# Mutating a minibinder against an avian S100 protein

The target was protein S100 from birds (Neognathae), a member of the EF-hand calcium-binding family.

Target sequence: MSTPLEDAMNTLIRIFHHYSGKEGDRYKLSKAELKELLASELTDFLSGQNDPLLVDKIMKDLDSNKDNEVDFNEFMTLVAALTVACNDFFEEQLKEEGF

Starting design, a helical minibinder of 94 residues: SNSLVDAAREILRQVKIDIERRESGKVIRSKIFGILLLVVLALRLGVSEEDRREIREILEELIDVLKEYLKREDSKRIRRAYRAIKRFYERYFN

Predicted structure:
């Protein structure tokens, strides 16, 4: 039986490959696949964002080799930024609850 | 210019407008989170000294805007966001 941390890591890997395996290079995310992943898996994050080109802007800077695709390492950079931003917002709540 | 930094400044402009128009705290907080996400992502991807200075200015302006907002609105939601931004700024730019 896997630990919760191992489950979380396996879930990230599985989600990435679910979307990257749909078309094109099955081990990289196209812009369309990244948009679909964000819209399906990170709905709370995108709530309140009004820029229809936000994903395009994220992909432009995330796509370090300029092939218009995002590999797993670049995806994990985005996940890390999201997780850090979420954690920073929750630290004040945790302090108030005694953690 | 860095497109993530440009997007963060645009969202900051929207926050200022939202505050003037008395938009809900939920909408404002969501935009504050968006600014932090874009800043964190930009810094992790690597930025020029010019973009790093722009990020610093964006966060300083946001802190000032939220401090003024909290003088007239007793919002727990926005106070938490303000403290999160301020702590990130102090930790990163100190």
């Amino acid at each position: 039986m896997s630990t919760p941390l191992e489950d979380a890591m396996n879930t990230l890997i599985r989600i990435f490959h679910h979307y990257s395996g749909k078309e094109g290079d099955r081990y990289k995310l196209s812009k369309a696949e990244l948009k679909e992943l964000l819209a399906s898996e990170l709905t709370d994050f995108l709530s309140g964002q009004n820029d229809p080109l936000l994903v395009d802007k994220i992909m432009k800077d995330l796509d370090s080799n300029k092939d218009n695709e995002v590999d797993f390492n670049e995806f994990m950079t985005l996940v890390a930024a999201l997780t850090v931003a979420c954690n920073d917002f929750f630290e004040e709540q945790l302090k108030e609850e005694g953690f | 210019s860095n497109s993530l930094v440009d997007a963060a400044r645009e969202i900051l402009r929207q926050v200022k407008i939202d505050i003037e128009r008395r938009e809900s705290g939920k909408v404002i907080r969501s935009k504050i989170f968006g600014i932090l996400l874009l800043v964190v992502l930009a810094l992790r991807l690597g930025v020029s000294e010019e973009d790093r200075r722009e990020i610093r200015e964006i966060l300083e302006e946001l802190i000032d805007v939220l401090k003024e907002y909290l003088k007239r609105e007793d919002s727990k939601r926005i106070r938490r966001a303000y403290r999160a931004i301020k702590r990130f700024y102090e930790r990163y730019f100190n």

The site was a mostly helical surface with a nonpolar centre that included target Phe45, Ile58, Leu78, Ala81, Leu82, Ala85 and Phe89. Target Asp61 lay at one edge, and the acidic Asp88, Glu92 and Glu96 at another. The binder laid helix 2 across the centre, with helix 1 by Asp61 and helix 4 along the acidic stretch.

All structures and changes in binding described here were computed, and none was measured.

## 1. Valine in place of Ala84

Predicted affinity increased over the starting design. On binder helix 4, alanine had touched only target Phe89, whereas valine also reached Asp88 and Glu92. A modest addition of nonpolar bulk probably gave a closer fit against this target helix. The design became the running best.

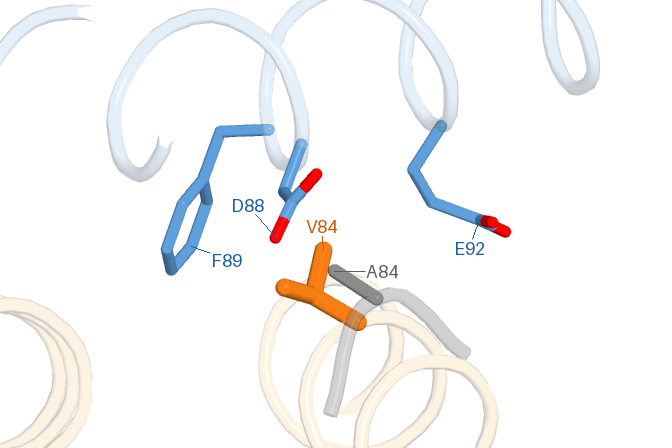
Valine (orange) in place of binder Ala84 (gray), with target Asp88, Phe89 and Glu92 in blue. Only one of the repeated predictions is pictured each time, with dashes for its possible hydrogen bonds; a bond that most other predictions lack is treated as absent in the text.

## 2. Phenylalanine in place of Leu37

This mutation increased predicted affinity and was carried forward. From the middle of binder helix 2, leucine had rested against target Ala81 and Leu82. Phenylalanine kept both and extended to Phe45, Ile58 and Leu78. With the neighbouring side chains as they then stood, fuller coverage of this hydrophobic patch seemed to outweigh losses elsewhere, including a hydrogen bond from binder Arg87 to the backbone of target Asp88.

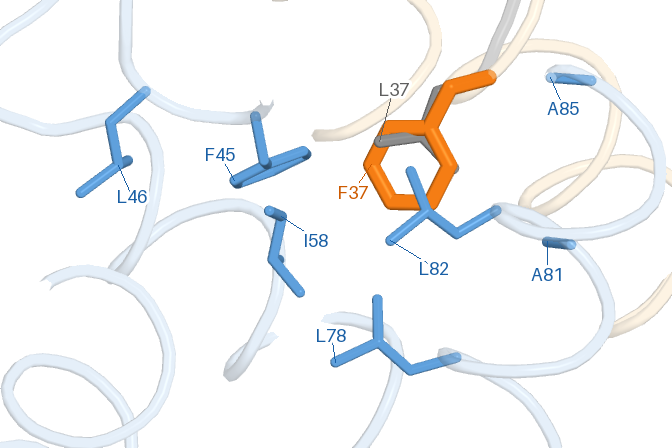
Phenylalanine in place of binder Leu37, with target Phe45, Ile58, Leu78, Ala81 and Leu82.

## 3. Asparagine in place of Arg83

Predicted affinity hardly moved, and the running best stood. The arginine, on binder helix 4, had lain against target Glu92 and formed a salt bridge with Glu96. Asparagine gave up the bridge but hydrogen-bonded to Glu92, which may have been an even trade.

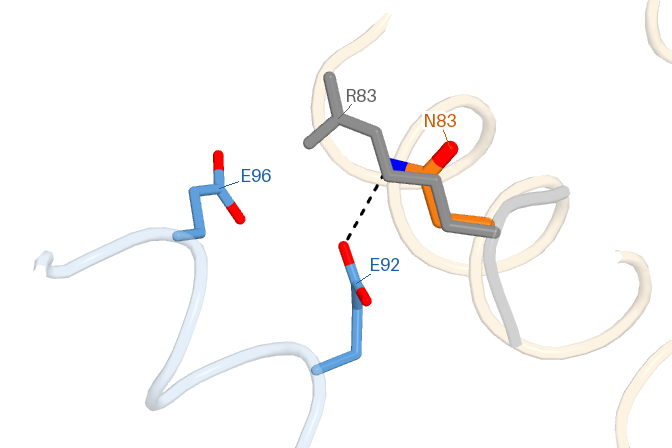
Asparagine in place of binder Arg83, with target Glu92 and Glu96.

## 4. Tyrosine in place of Val40

An increase in predicted affinity made this the new running best. Valine on binder helix 2 had met target Ala81 and Val84. Tyrosine also covered target Ala85 and hydrogen-bonded to Asp88, while binder Ala7 and Arg44 gained contact with target Lys57 and Ala80, respectively. A ring tipped with a hydroxyl plausibly suited this spot, where small nonpolar residues gave way to an acidic rim.

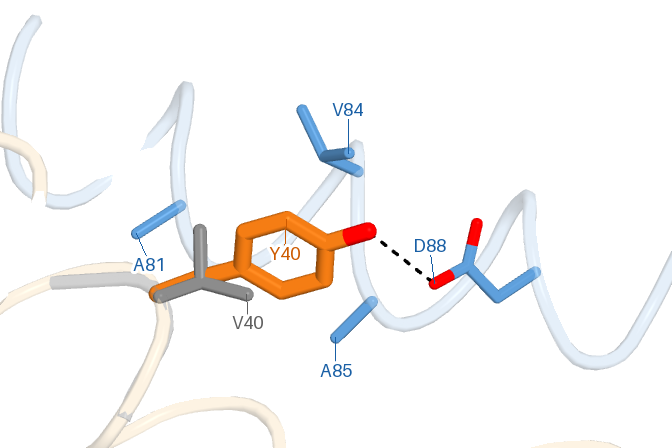
Tyrosine in place of binder Val40, with target Ala81, Val84, Ala85 and Asp88.

## 5. Leucine in place of Gln14

There was no clear change in predicted affinity, so glutamine stayed. From binder helix 1 it had only grazed Asn50 and Asp51 in a target loop. Leucine made no lasting contact, and binder Ala7 parted from target Lys57, apparently at little cost.

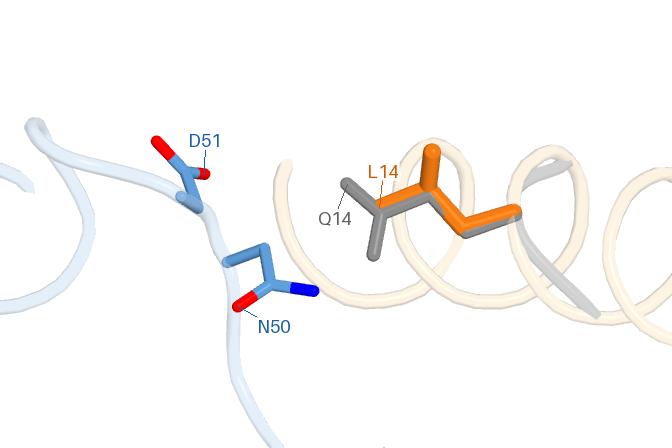
Leucine in place of binder Gln14, with target Asn50 and Asp51.

## 6. Glutamate in place of Arg80

Predicted affinity stayed about level, and the mutation was not kept. Arginine on binder helix 4 had contacted target Glu92 and Gln93 and formed a salt bridge with Glu96. Glutamate remained against Glu92 and Glu96, but replaced the bridge with a close pair of negative charges. The contacts did not explain why this was tolerated, although water may have screened the charges.

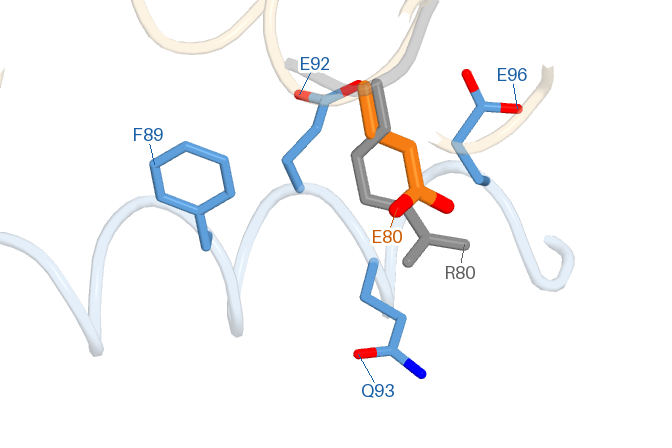
Glutamate in place of binder Arg80, with target Phe89, Glu92, Gln93 and Glu96.

## 7. Glutamine in place of Leu45 and threonine in place of Lys76

Together these mutations decreased predicted affinity, and both were dropped. Leucine on binder helix 2 had nestled against target Asp61, Leu62 and Thr77. Glutamine offered only a hydrogen bond to the Asp61 backbone, and the backbone of binder Ser3 lost its own bond to Asp61. Position 76, on binder helix 4, merely brushed target Glu96 before and after. Lost nonpolar packing was a plausible cause, but this design did not separate the mutations.

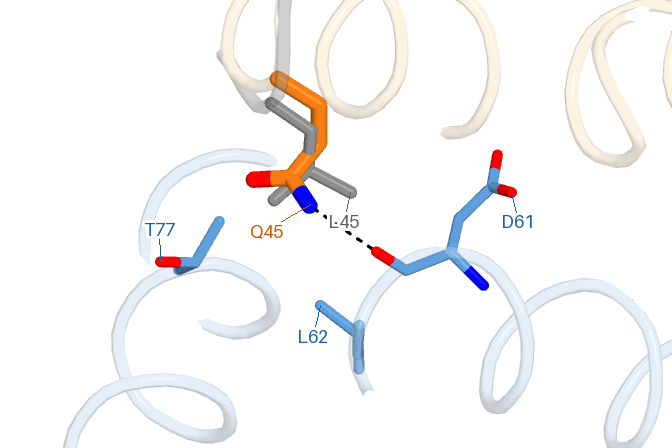
Glutamine in place of binder Leu45, with target Asp61, Leu62 and Thr77.

## 8. Tyrosine in place of Ser3

Predicted affinity decreased sharply, leaving the running best in place. Serine, at the start of binder helix 1, had hydrogen-bonded to the backbone of target Lys57 and held Asp61 through both side chain and backbone. Tyrosine kept the side-chain bonds and reached target Leu54 and Ile58, but the backbone bond to Asp61 disappeared, as did that from binder Ser30 to target Gln49. The bulky ring probably shifted the binder from a close fit that serine allowed.

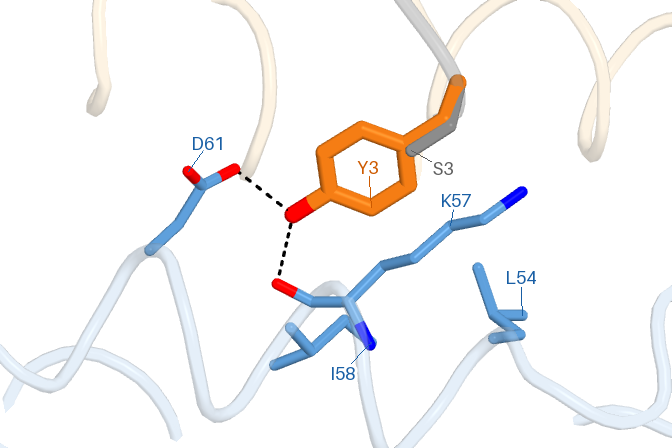
Tyrosine in place of binder Ser3, with the old binder laid onto the new pose beside target Leu54, Lys57, Ile58 and Asp61.

## 9. Alanine in place of Glu10

The design roughly matched the running best in predicted affinity and was set aside. Glutamate on binder helix 1 had made only glancing contact with target Asp51, and alanine made no steady contact. There seemed to have been little to lose.

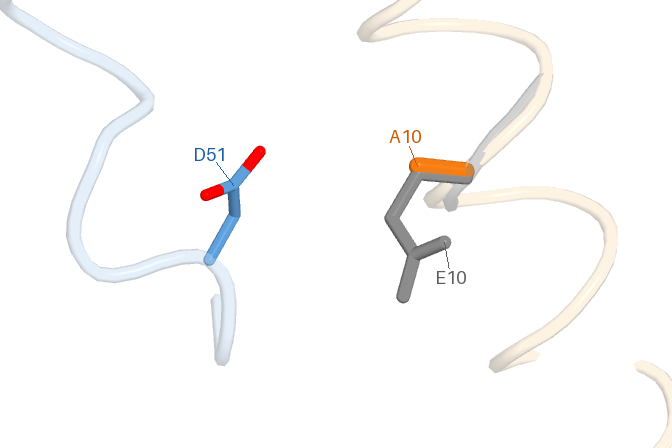
Alanine in place of binder Glu10, with target Asp51.

## 10. Phenylalanine in place of Val84 and serine in place of Arg87

A large decrease in predicted affinity ruled out this pair on binder helix 4. Phenylalanine retained valine's contacts with target Asp88 and Phe89 but not Glu92. Serine stayed clear of the target, whereas arginine had sat near the like charge of Lys95. Binder Tyr40 also lost its packing against target Ala81 and Asp88. The new ring may have crowded that tyrosine, though the serine's share could not be told apart.

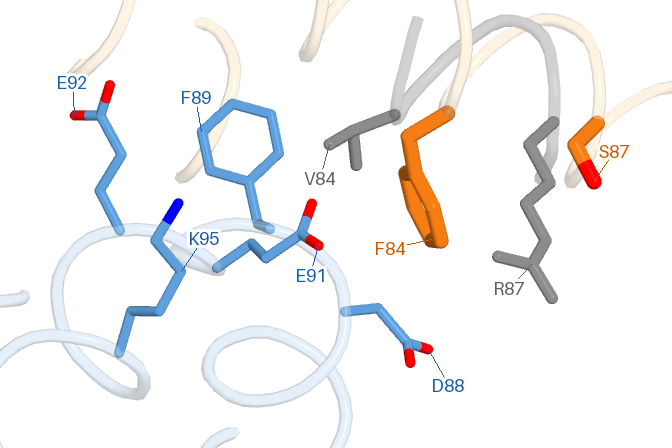
Phenylalanine and serine in place of binder Val84 and Arg87, with target Asp88, Phe89, Glu91, Glu92 and Lys95.

## 11. Asparagine in place of Arg80

Predicted affinity was essentially unchanged, and arginine was retained. Asparagine still met target Glu92 and Glu96, without the Gln93 contact or the salt bridge to Glu96. Positive, negative and neutral side chains had now fared alike here, suggesting that charge at this helix 4 position mattered little.

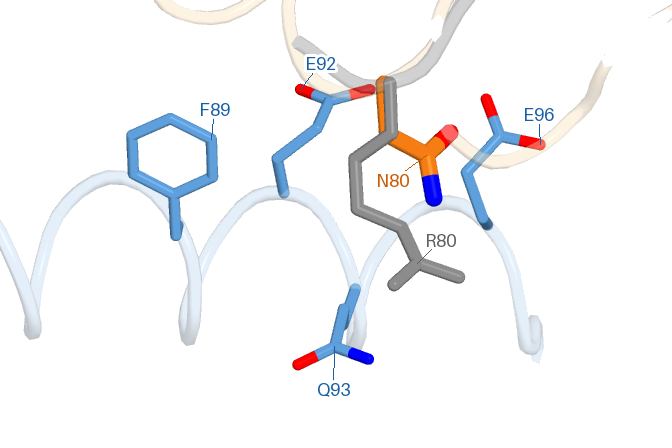
Asparagine in place of binder Arg80, with target Phe89, Glu92, Gln93 and Glu96.

## 12. Glycine in place of Leu45

The mutation decreased predicted affinity and was discarded. Without a side chain, this helix 2 position no longer reached target Asp61, Leu62 or Thr77. The hydrogen bonds from binder Ser3 and Leu4 to Asp61 went too. Here the loss of leucine was isolated, and the resemblance to design 7 suggested that it both covered nonpolar surface and steadied the start of helix 1 against the target.

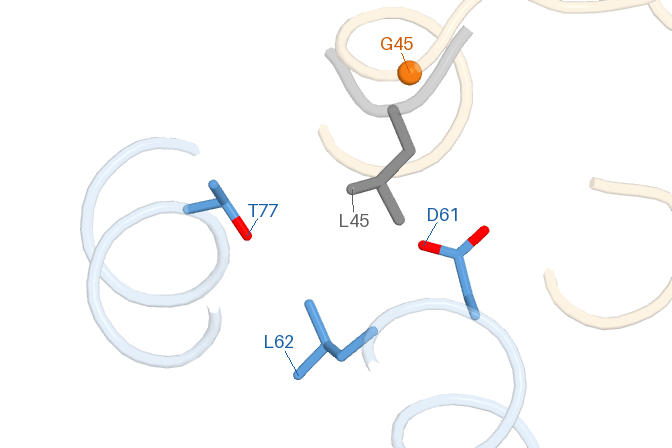
Glycine in place of binder Leu45, with target Asp61, Leu62 and Thr77.

## 13. Valine in place of Phe33

Little happened to predicted affinity, and the running best stood. The ring on binder helix 2 had spanned target Phe45, Leu82, Ala85, Cys86 and Phe89, of which valine reached only Phe89. Binder Ser3 and Ser30 lost hydrogen bonds, while Ser3, Glu10 and Ile11 picked up contacts with target Lys60, Asp51 and Gln49, respectively. These gains did not obviously explain why so much packing could be spared.

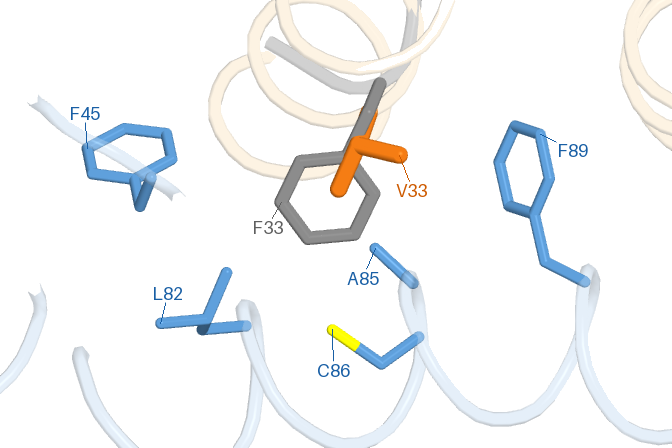
Valine in place of binder Phe33, with target Phe45, Leu82, Ala85, Cys86 and Phe89.

## 14. Serine in place of Glu49

Predicted affinity held about steady, and the mutation was not adopted. The position lay on binder helix 3, where neither side chain engaged the target, which probably accounted for the result.

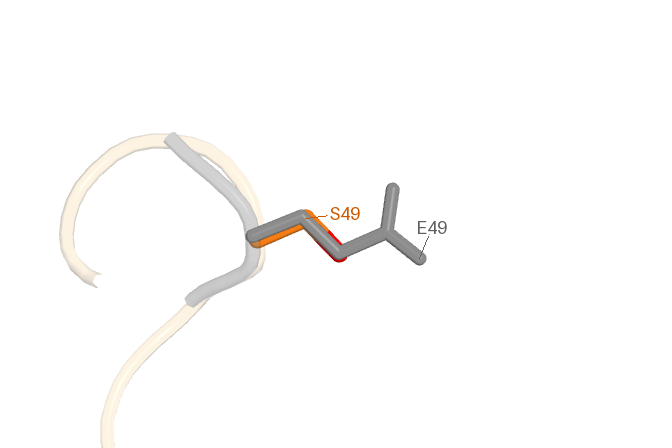
Serine in place of binder Glu49, with no target residue near enough to be drawn.

## 15. Phenylalanine in place of Asn2

No appreciable change in predicted affinity followed, so asparagine remained. At the start of binder helix 1 it had skimmed target Asp61, and phenylalanine leaned on that residue more fully. However, binder Ser3 lost its side-chain hydrogen bonds to target Lys57 and Asp61, and binder Leu45 left target Thr77. Gain and losses may have cancelled.

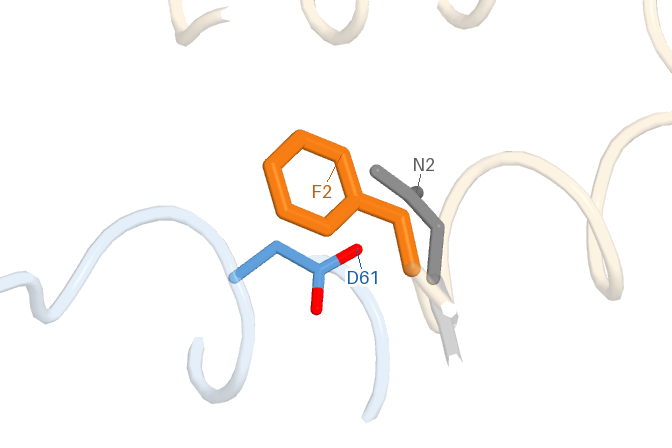
Phenylalanine in place of binder Asn2, with target Asp61.

## 16. Leucine in place of Asn2 and alanine in place of Lys31

Predicted affinity decreased steeply, and neither mutation was kept. Binder Asn2 had lightly touched target Asp61, and Lys31 on helix 2 had brushed the target loop from Gly48 to Asn50. The variant could not be placed reliably on the target, so no new contacts could explain the result. The earlier tolerance of phenylalanine at position 2 cast some suspicion on losing Lys31, but that mutation was not tried alone.

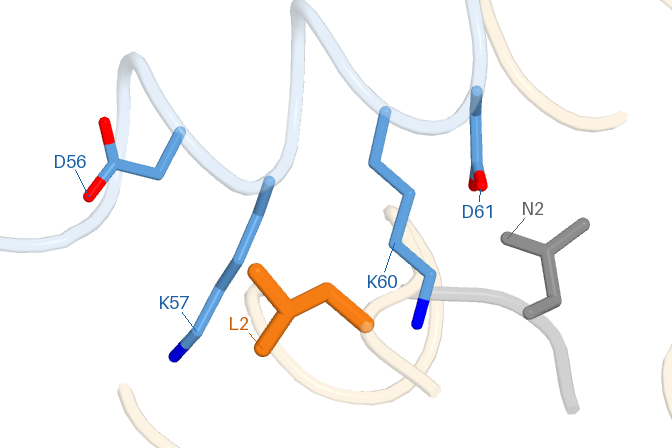
Leucine in place of binder Asn2, with the variant laid onto the earlier design's pose beside target Asp56, Lys57, Lys60 and Asp61.

## 17. Leucine in place of Gly34 and phenylalanine in place of Arg44

The pair increased predicted affinity, and both helix 2 mutations entered the running best. Glycine had scarcely reached target Gln49, whereas leucine settled against it and Phe45. Phenylalanine kept arginine's contacts with target Ala80 and Ala81 and added target Val84. Among other shifts, target Phe45 exchanged binder Phe33 for Phe37, and binder Gln14 hydrogen-bonded to the backbone of target Asn50. A longer nonpolar face on helix 2 probably helped, though neither mutation could be credited alone.

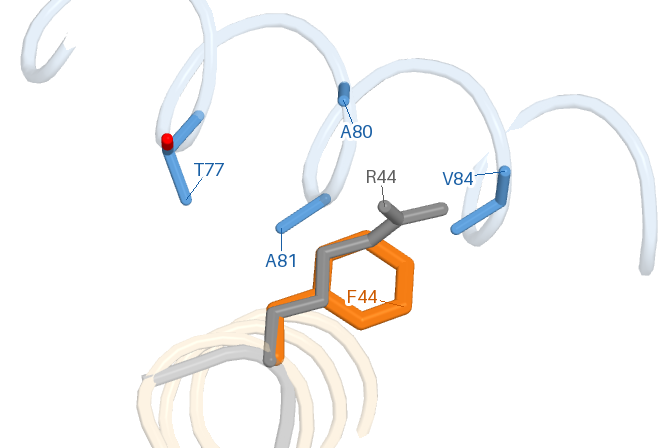
Phenylalanine in place of binder Arg44, with target Thr77, Ala80, Ala81 and Val84.

## 18. Valine in place of Phe37

Predicted affinity came out about the same, and phenylalanine stayed. Valine preserved the contacts with target Phe45, Ala81 and Leu82, while binder Leu41 took over Leu78. Although phenylalanine had improved on leucine in design 2, binder Leu34 now shared this patch. Coverage by the helix as a whole may have mattered more than a ring at this position.

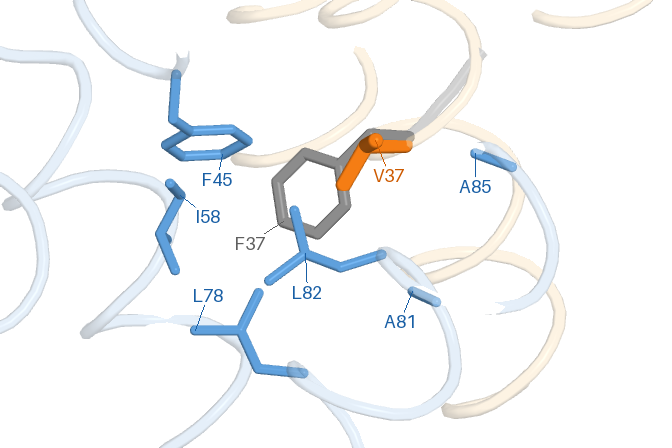
Valine in place of binder Phe37, with target Phe45, Ile58, Leu78, Ala81 and Leu82.

## The final design

Design 17 was the best overall, with a confidently modelled interface and a large increase in predicted affinity over the start. It carried leucine in place of Gly34, phenylalanine in place of Leu37, tyrosine in place of Val40, phenylalanine in place of Arg44 and valine in place of Ala84.

Final sequence: SNSLVDAAREILRQVKIDIERRESGKVIRSKIFLILFLVYLALFLGVSEEDRREIREILEELIDVLKEYLKREDSKRIRRAYRVIKRFYERYFN

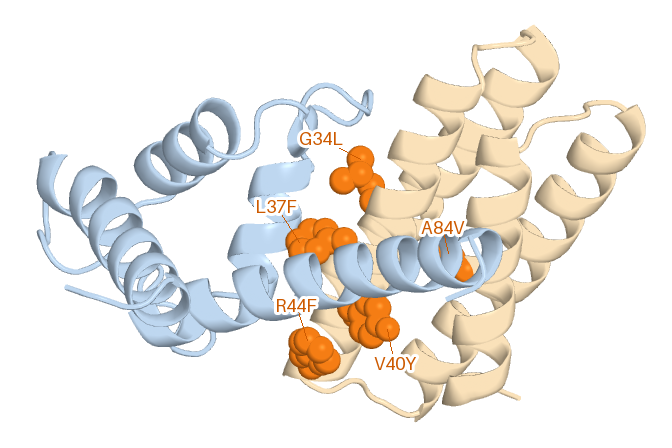
The whole final complex, with the target in pale blue, the binder in pale orange and side chains that differ from the start as orange spheres.

## What the target wanted from a binder

The predictions favored a broad hydrophobic face on binder helix 2. Leu34 and Phe44, introduced together, joined Phe37 in covering the target from Phe45 across to Ala80 and Val84. At binder position 40 they favored tyrosine, which combined packing with a hydrogen bond to target Asp88, and at 45 they favored leucine against target Leu62 and Thr77. Binder positions 33 and 37 each tolerated the smaller, still nonpolar valine in the design where it was tried.

On the flanks, the predictions favored compact side chains: serine at binder position 3, hydrogen-bonded to target Asp61, and valine at binder position 84, against target Phe89. The salt bridges from binder Arg80 and Arg83 were individually dispensable, and the mutations at 10, 14 and 49 made little difference.

The changes to avoid, by these predictions, were a bulky ring at binder position 3 and removal of the Leu45 side chain. Two pairs were also strongly disfavored, without the responsible mutation being isolated: phenylalanine at 84 with serine at 87, and leucine at 2 with alanine at 31.